Client: The target is the Veg protein from Clostridia: MKRNIGELNLVKEKISSLKGETVEMSINRGRKKIDNVSATVKDVYPSVFTVRIESARQPLQTFSYFDILCGNVKIQ

The starting nanobody, numbered sequentially, is: QVQLQESGGGLVQAGGSLRLSCVASGRTISNDIMVWFRQAPGKERKFVAAIDGGSTYYAESVKGRFTISRDNAKNTVHLQMNSLKPEDTAVYYCHSVESRYNYQYWGKGTQVTVSS

The predicted pose of the binder on its target:
Amino acid sequence: MKRNIGELNLVKEKISSLKGETVEMSINRGRKKIDNVSATVKDVYPSVFTVRIESARQPLQTFSYFDILCGNVKIQ
Amino acid sequence: QVQLQESGGGLVQAGGSLRLSCVASGRTISNDIMVWFRQAPGKERKFVAAIDGGSTYYAESVKGRFTISRDNAKNTVHLQMNSLKPEDTAVYYCHSVESRYNYQYWGKGTQVTVSS
């Protein structure tokens, strides 16, 4: 519990520092499919952050900090 | 054909209460991150509240007034909105984020209008 909270806080701080910036994201979709997208970090909330991915059908998308921590979503 | 269907919006006077519901069909949402967003005219959608497992999170502007909850037996998420203010006027959207591969779904929204 304590180690996971500390690691999540570090991820949140990293994402907060990227607010307003466009980054490259890799999103694991399973079955060997990885979506590589250009995303602009919009807002940072306690448990999730939002990005805009203009190439997506629904550009506003939401990710948890845990998605970053566990490697299902990578910012490069 | 995942569908999220919001209900419970309407017109209410300031200080009043509304309870929004979001019923999901096409998938079980018990393990999803469920989020309420709202969008005022001319503005971007903004976070209101989220529920992830047993943990709940709120935008600062709604803390103490709004409560998100989940009824897994009915595949439904609720937003109890108390002490409503005119600045809460918006279309409220239910949003689900699948926990493993981040497939995401949005409802069509329900209008909440708070008059002074």
């Amino acid at each position: 519990m304590k180690r996971n909270i500390g690691e999540l806080n570090l991820v949140k701080e990293k994402i907060s520092s990227l607010k307003g910036e466009t980054v490259e994201m890799s999103i694991n979709r399973g079955r060997k499919k990885i979506d590589n997208v250009s995303a602009t970090v919009k807002d940072v909330y306690p448990s999730v952050f939002t990005v805009r991915i203009e190439s997506a059908r629904q550009p506003l998308q939401t990710f948890s900090y845990f998605d970053i921590l566990c490697g299902n979503v990578k910012i490069q | 054909q995942v569908q999220l269907q919001e209900s419970g919006g309407g017109l209410v006077q300031a200080g009043g209460s509304l309870r929004l519901s979001c019923v999901a069909s096409g998938r079980t949402i018990s393990n999803d991150i469920m989020v309420w967003f709202r969008q005022a005219p001319g503005k971007e959608r903004k976070f209101v509240a989220a529920i992830d497992g047993g943990s709940t999170y709120y935008a600062e502007s709604v803390k103490g007034r709004f409560t998100i909850s989940r009824d897994n037996a009915k595949n439904t998420v609720h937003l109890q909105m108390n002490s409503l203010k005119p600045e809460d006027t918006a279309v409220y959207y239910c949003h689900s984020v699948e926990s493993r591969y981040n497939y995401q779904y949005w409802g069509k929204g329900t209008q909440v209008t708070v008059s002074s």

Consultant: All structures and binding effects discussed here are computed, and none is measured.

Client: What does N102D do in the binder's CDR3?

Consultant: Predicted binding is greatly reduced. Asn102 makes a backbone hydrogen bond to target Arg29, rests against target Phe63 and hydrogen-bonds to target Asp67. The mutant has no reliable pose, but aspartate would plausibly replace a hydrogen-bond donor with a charge that Asp67 repels. The starting design remains the reference, meaning the best so far.

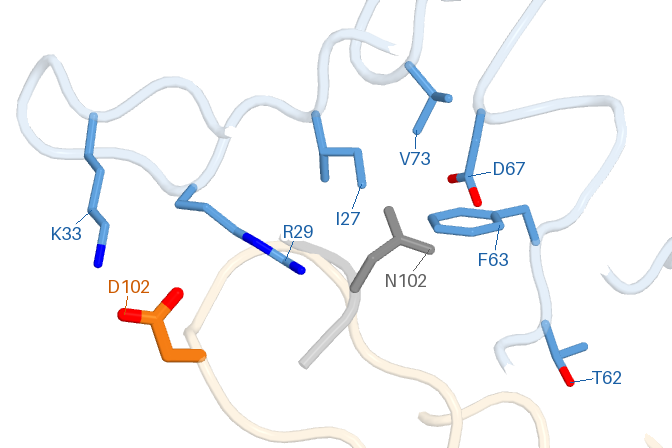
N102D overlaid on the reference pose near target Arg29, Phe63 and Asp67, with the old side chain gray, the new one orange and the target blue. Only one of the repeated predictions is pictured each time, with dashes for its possible hydrogen bonds; a bond that most other predictions lack is treated as absent in the text.

Client: And Y103I, next door?

Consultant: It scores far below the reference. Binder Tyr103 lies against target Arg29 and hydrogen-bonds to its backbone. The mutant cannot be placed with confidence, though isoleucine's lack of both a flat ring and a polar group may matter.

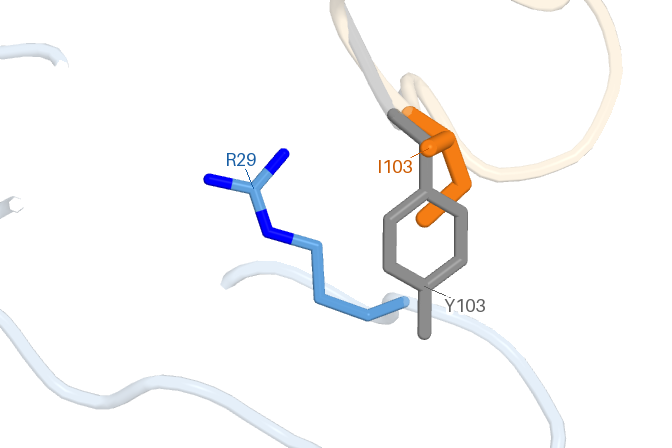
Y103I beside target Arg29.

Client: What about Y103R?

Consultant: Predicted affinity is much lower. Arginine keeps the bond to the backbone of target Arg29, but loses the packing and brings a positive charge near target Arg31. Binder Tyr101 also loses its backbone bond to Arg29, while Asn102 gains a bond to the backbone of target Thr62. Poorer packing and repulsion probably both contribute.

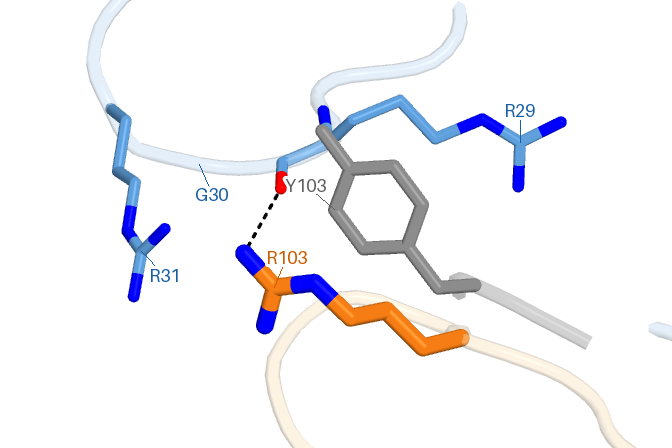
Y103R with target Arg29, Gly30 and Arg31.

Client: How does Y57P fare in CDR2?

Consultant: Predicted binding is essentially unchanged, so the reference keeps tyrosine. Tyr57 covers target loop residues Pro46 and Ser47, whereas proline reaches only Pro46. The aromatic ring seems to add little here.

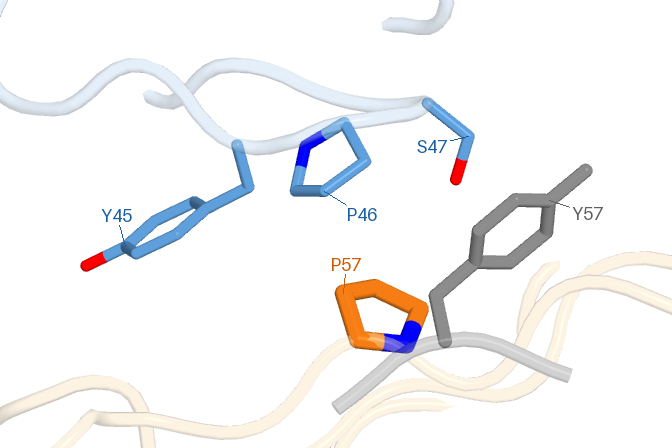
Y57P by target Tyr45, Pro46 and Ser47.

Client: Suppose we combine Y58M+V97Y+Y103F?

Consultant: That mutant underperforms badly in silico. In the reference, Tyr58 grazes target Pro46, Val97 packs against target Thr62, and Tyr103 holds target Arg29. A bulky tyrosine might crowd Thr62, and phenylalanine lacks a hydroxyl for hydrogen bonding, but with no dependable pose and three replacements, the cause stays open.

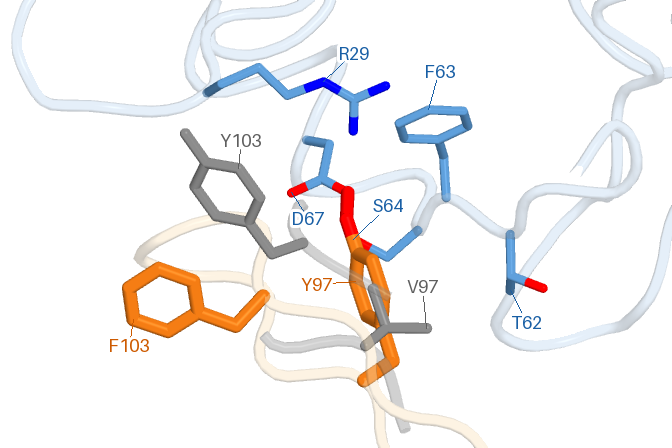
V97Y and Y103F near target Arg29, Thr62 and Phe63.

Client: What happens with Y57T+Q104S?

Consultant: It scores far below the reference. Thr57 still touches target Pro46 and now hydrogen-bonds to target Ser47, and binder Asn102 gains packing on target Asp67. In CDR3, however, Gln104 lies along target Gln61 and Thr62 and bonds to the latter's backbone, while the shorter serine makes no lasting contact. Since position 57 tolerates proline, Q104S is the likelier cause.

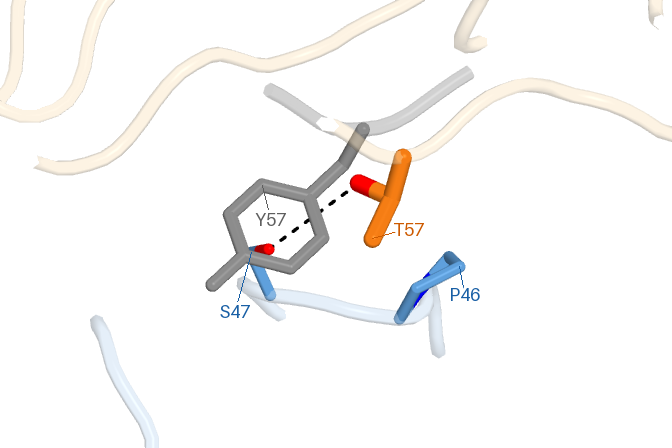
Y57T beside target Pro46 and Ser47.

Client: What is the effect of A59I in CDR2?

Consultant: Predicted affinity is higher, and this mutant becomes the reference. Neither alanine nor isoleucine makes steady contact with the target, so the interface contacts do not explain the gain.

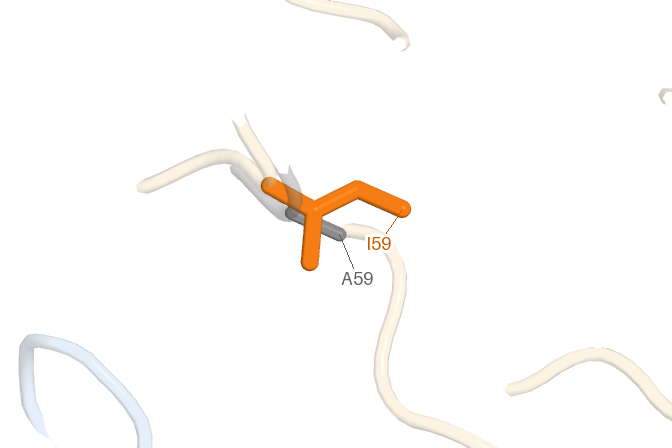
A59I, with no target residue near enough to show.

Client: On that background, how about Y58L+Y101F+Y103D?

Consultant: Predicted binding is sharply reduced. Position 58 stays off the target with either residue. Phe101 keeps tyrosine's packing along target Asn28, Arg29 and Gly30 but loses the backbone bond to Arg29, and Asp103 gives up Tyr103's packing on Arg29. Binder Asn102 does gain a bond to the backbone of target Thr62. The weaker hold on Arg29 is a plausible cause, although no single replacement can be blamed.

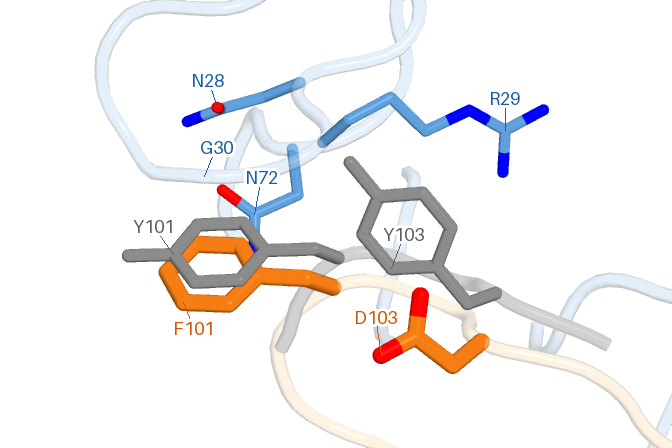
Y101F and Y103D around target Asn28, Arg29 and Gly30.

Client: Does T28S in CDR1 make a difference?

Consultant: It scores about level with the reference and is not kept. Neither side chain engages the target steadily, so removing a methyl group has little to disturb.

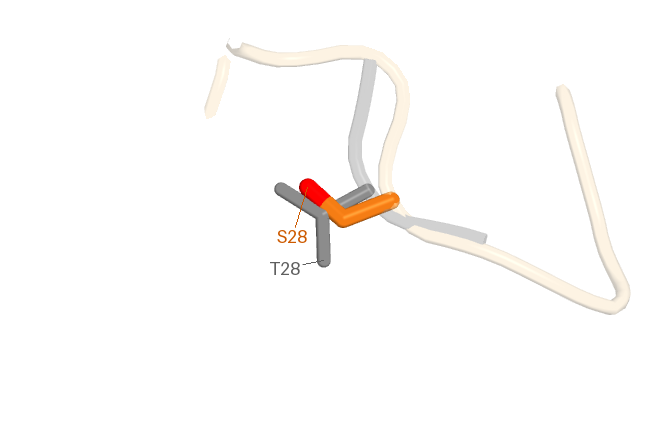
T28S, with no target residue within drawing range.

Client: And R100Y+N102D in CDR3?

Consultant: Predicted affinity is far lower. The reference has a backbone bond from Arg100 to target Asn72, plus Asn102's contacts with target Arg29, Phe63 and Asp67, but the mutant's placement is uncertain. N102D is very damaging alone, so this says little about R100Y.

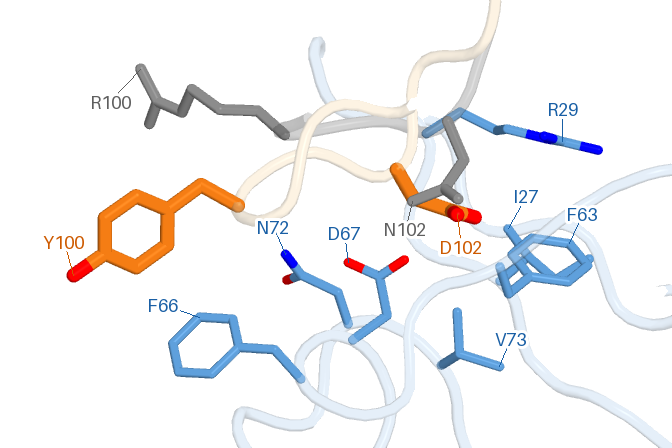
R100Y and N102D near target Arg29, Phe63, Asp67 and Asn72.

Client: What about D32Y+Y57S+Y103R?

Consultant: In silico, it underperforms by a wide margin. CDR1 position 32 has no stable contact before or after. Ser57 keeps touching target Pro46 and trades packing on target Ser47 for a hydrogen bond. Arg103 again bonds to the backbone of target Arg29 but loses the packing and sits near positive target Arg31, while binder Tyr101 loses its backbone bond. That echoes Y103R alone, which could account for the drop.

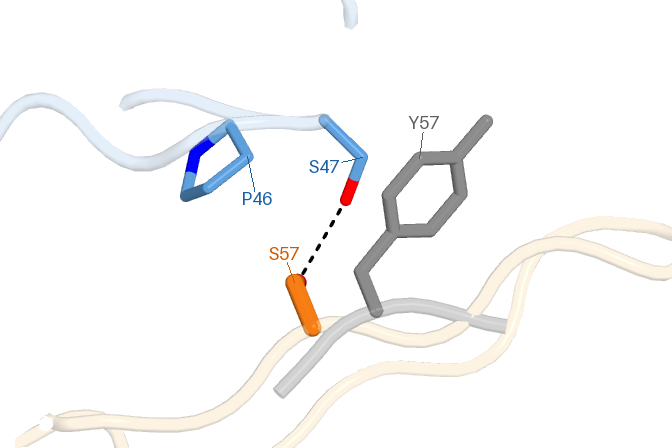
Y57S next to target Pro46 and Ser47.

Client: How does Y57D+Y58F+I59V in CDR2 compare?

Consultant: Predicted binding is improved, and all three replacements enter the reference. Where Tyr57 only packs on target Pro46 and Ser47, Asp57 also reaches target Tyr45 and hydrogen-bonds to Ser47 and to the backbones of Ser47 and target Val48. A carboxylate suits a loop offering hydroxyl and amide donors. Phe58 and Val59 now brush Tyr45, while binder Lys46 loses its salt bridge to target Asp43. Asp57 looks like the main contributor, but it is not tested alone.

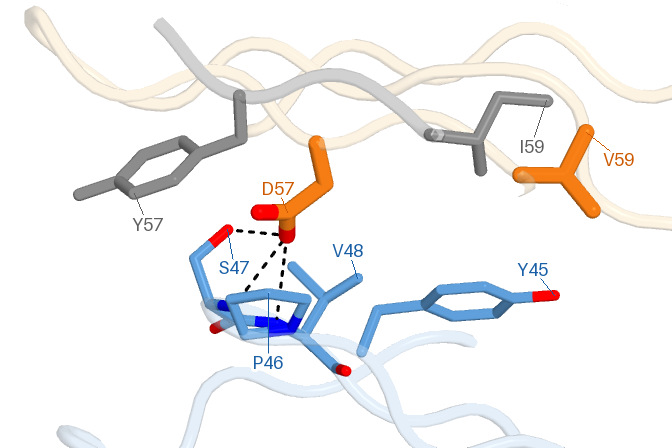
Y57D and I59V along target Tyr45, Pro46, Ser47 and Val48.

Client: What does I33T+S99Y give?

Consultant: The mutant scores below the reference. Ile33 in CDR1 packs against target Val48 and Ser64, whereas the smaller, more polar threonine only skims Val48. CDR3 position 99 hardly reaches target Asp67 as either serine or tyrosine. Lost nonpolar packing is a reasonable explanation, though the two effects cannot be separated.

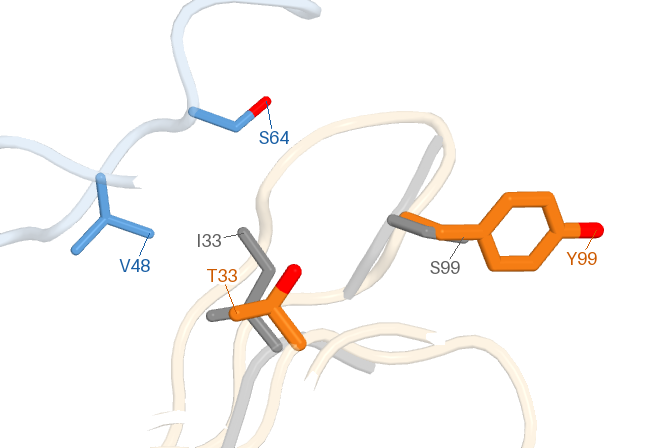
I33T and S99Y, with target Val48 and Ser64.

Client: And A50I+S99Y+Y103R?

Consultant: Predicted affinity is much lower. Ile50 in CDR2 turns alanine's glancing contact with target Val48 into real packing, while Tyr99 loses serine's faint touch on target Asp67. Arg103 keeps its bond to target Arg29 but again sheds the packing and approaches target Arg31. Binder Asp57 also lets go of target Ser47. With Y103R present, Ile50 cannot be judged.

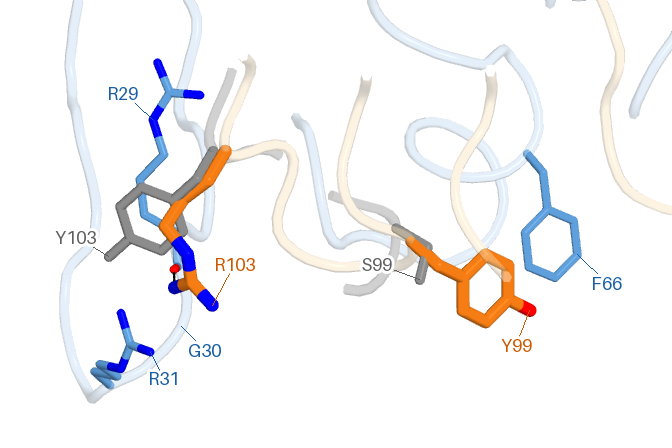
Y103R and S99Y near target Arg29, Arg31 and Phe66.

Client: How about D57V+S99K+N102Q?

Consultant: Predicted binding is strongly reduced. Val57 cannot make aspartate's hydrogen bonds and retains only target Pro46. Lys99 merely grazes target Asp67, much as serine does, and target Asn72. Gln102 keeps asparagine's contacts with target Arg29 and Phe63, adds target Ile27 and Val73, and both touches and bonds to Asp67. Losing Asp57's bonds may outweigh those additions, or the longer glutamine may itself fit poorly.

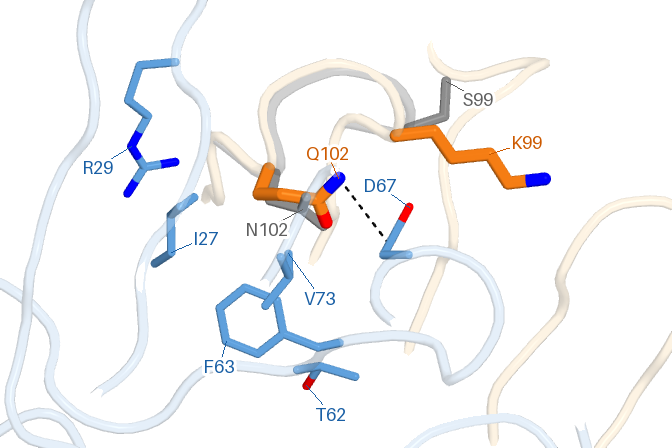
N102Q and S99K near target Ile27, Phe63, Asp67 and Val73.

Client: What follows from D57L+N102G+Y103E?

Consultant: It scores far below the reference and yields no trustworthy pose. The replacements remove Asp57's bonding group at target Ser47 and Val48, Asn102's side chain at target Phe63, and Tyr103's ring at target Arg29. Any of these losses could matter.

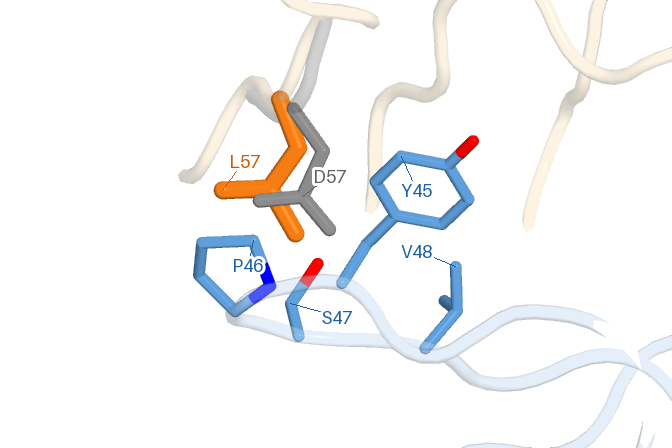
D57L overlaid on the reference pose, by target Tyr45, Pro46, Ser47 and Val48.

Client: What does Q104N do by itself?

Consultant: It underperforms the reference in silico. Asparagine keeps glutamine's packing on target Gln61 and its bond to the backbone of target Thr62, and adds packing on Thr62. Elsewhere, binder Phe37, Asp57 and Trp106 lose packing on target Leu60, Ser47 and Gln58, respectively. Binder His95 and Asn102 gain packing, and the salt bridge to target Asp43 returns. The shorter side chain may shift the binder's seating, but these mixed changes give no clear explanation.

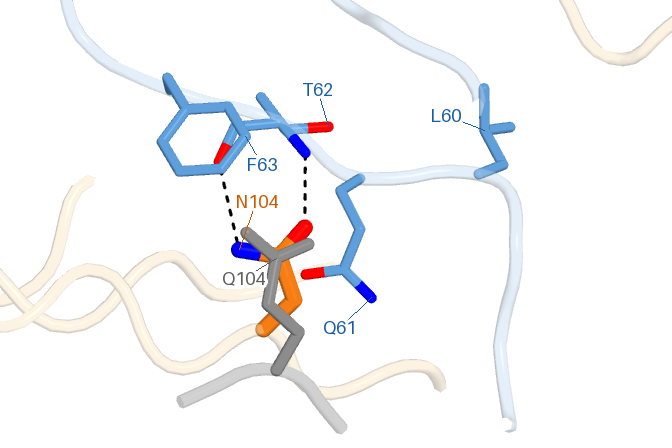
Q104N along target Leu60, Gln61, Thr62 and Phe63.

Client: And D52V+V97S?

Consultant: Predicted affinity is higher, making this the new reference. Ser97 keeps valine's packing on target Thr62 and adds a hydrogen bond to its backbone, as a small hydroxyl can at the exposed edge of a strand. CDR2 position 52 stays peripheral, brushing target Ser47 and Val48 instead of Ser64. Binder Ile33 shifts from Val48 to target Thr62 and Phe63, and Ala50 settles on Val48, while binder Phe37 and Arg45 lose packing on target Thr50 and Leu60. The new bond may drive the gain, but removing Asp52's charge could also help.

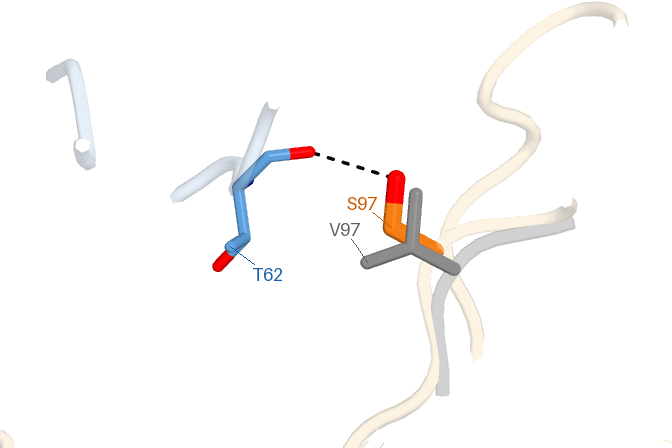
V97S beside target Thr62.

Client: What about Y101F alone?

Consultant: Predicted binding is effectively unchanged, so Tyr101 stays. Phenylalanine preserves both the packing along target Asn28, Arg29 and Gly30 and the backbone bond to Arg29. The hydroxyl appears dispensable, which points suspicion toward Y103D in the earlier Y58L+Y101F+Y103D mutant.

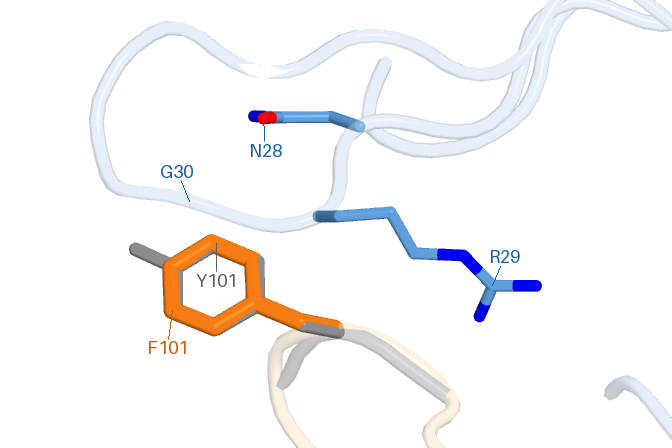
Y101F against target Asn28, Arg29 and Gly30.

Client: Which design is best overall?

Consultant: The one carrying D52V+Y57D+Y58F+A59V+V97S relative to the start. It scores far above the starting design and has a confidently predicted interface: QVQLQESGGGLVQAGGSLRLSCVASGRTISNDIMVWFRQAPGKERKFVAAIVGGSTDFVESVKGRFTISRDNAKNTVHLQMNSLKPEDTAVYYCHSSESRYNYQYWGKGTQVTVSS

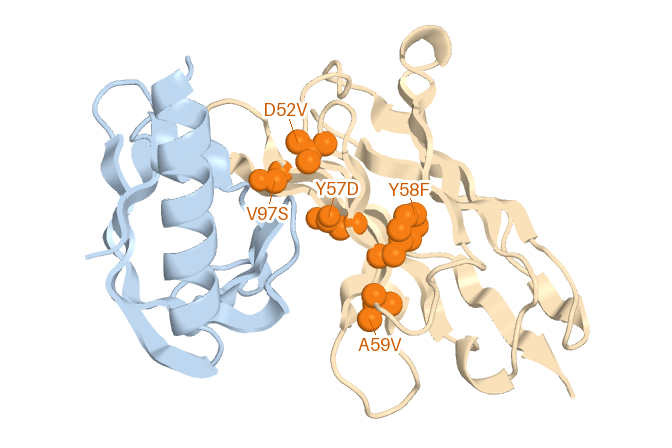
The whole final complex, target pale blue and binder pale orange, with side chains that differ from the start as orange spheres.

Client: So what does this target want from a binder?

Consultant: The predictions favor matching three patches. Around target Arg29 and Asp67, they favor a CDR3 with an aromatic ring at 101, neutral asparagine at 102 and tyrosine at 103.

Along the target stretch from Gln58 to Ser64, they favor hydrogen bonds to Thr62 from binder His95, a small polar Ser97 and a full-length Gln104. Binder Ile33, Val35, Phe37 and Trp106 supply the surrounding packing.

From target Tyr45 to Val48, they favor a compact hydrogen-bond acceptor, Asp57, with binder Phe47 and Ala50 packing nearby. The support for Asp57, Ser97 and Ile33 comes only from combined replacements.

The predictions argue against a negative charge facing target Asp67, a positive charge near target Arg31, replacing binder Tyr103, shortening Gln104, and probably a nonpolar substitute for Asp57.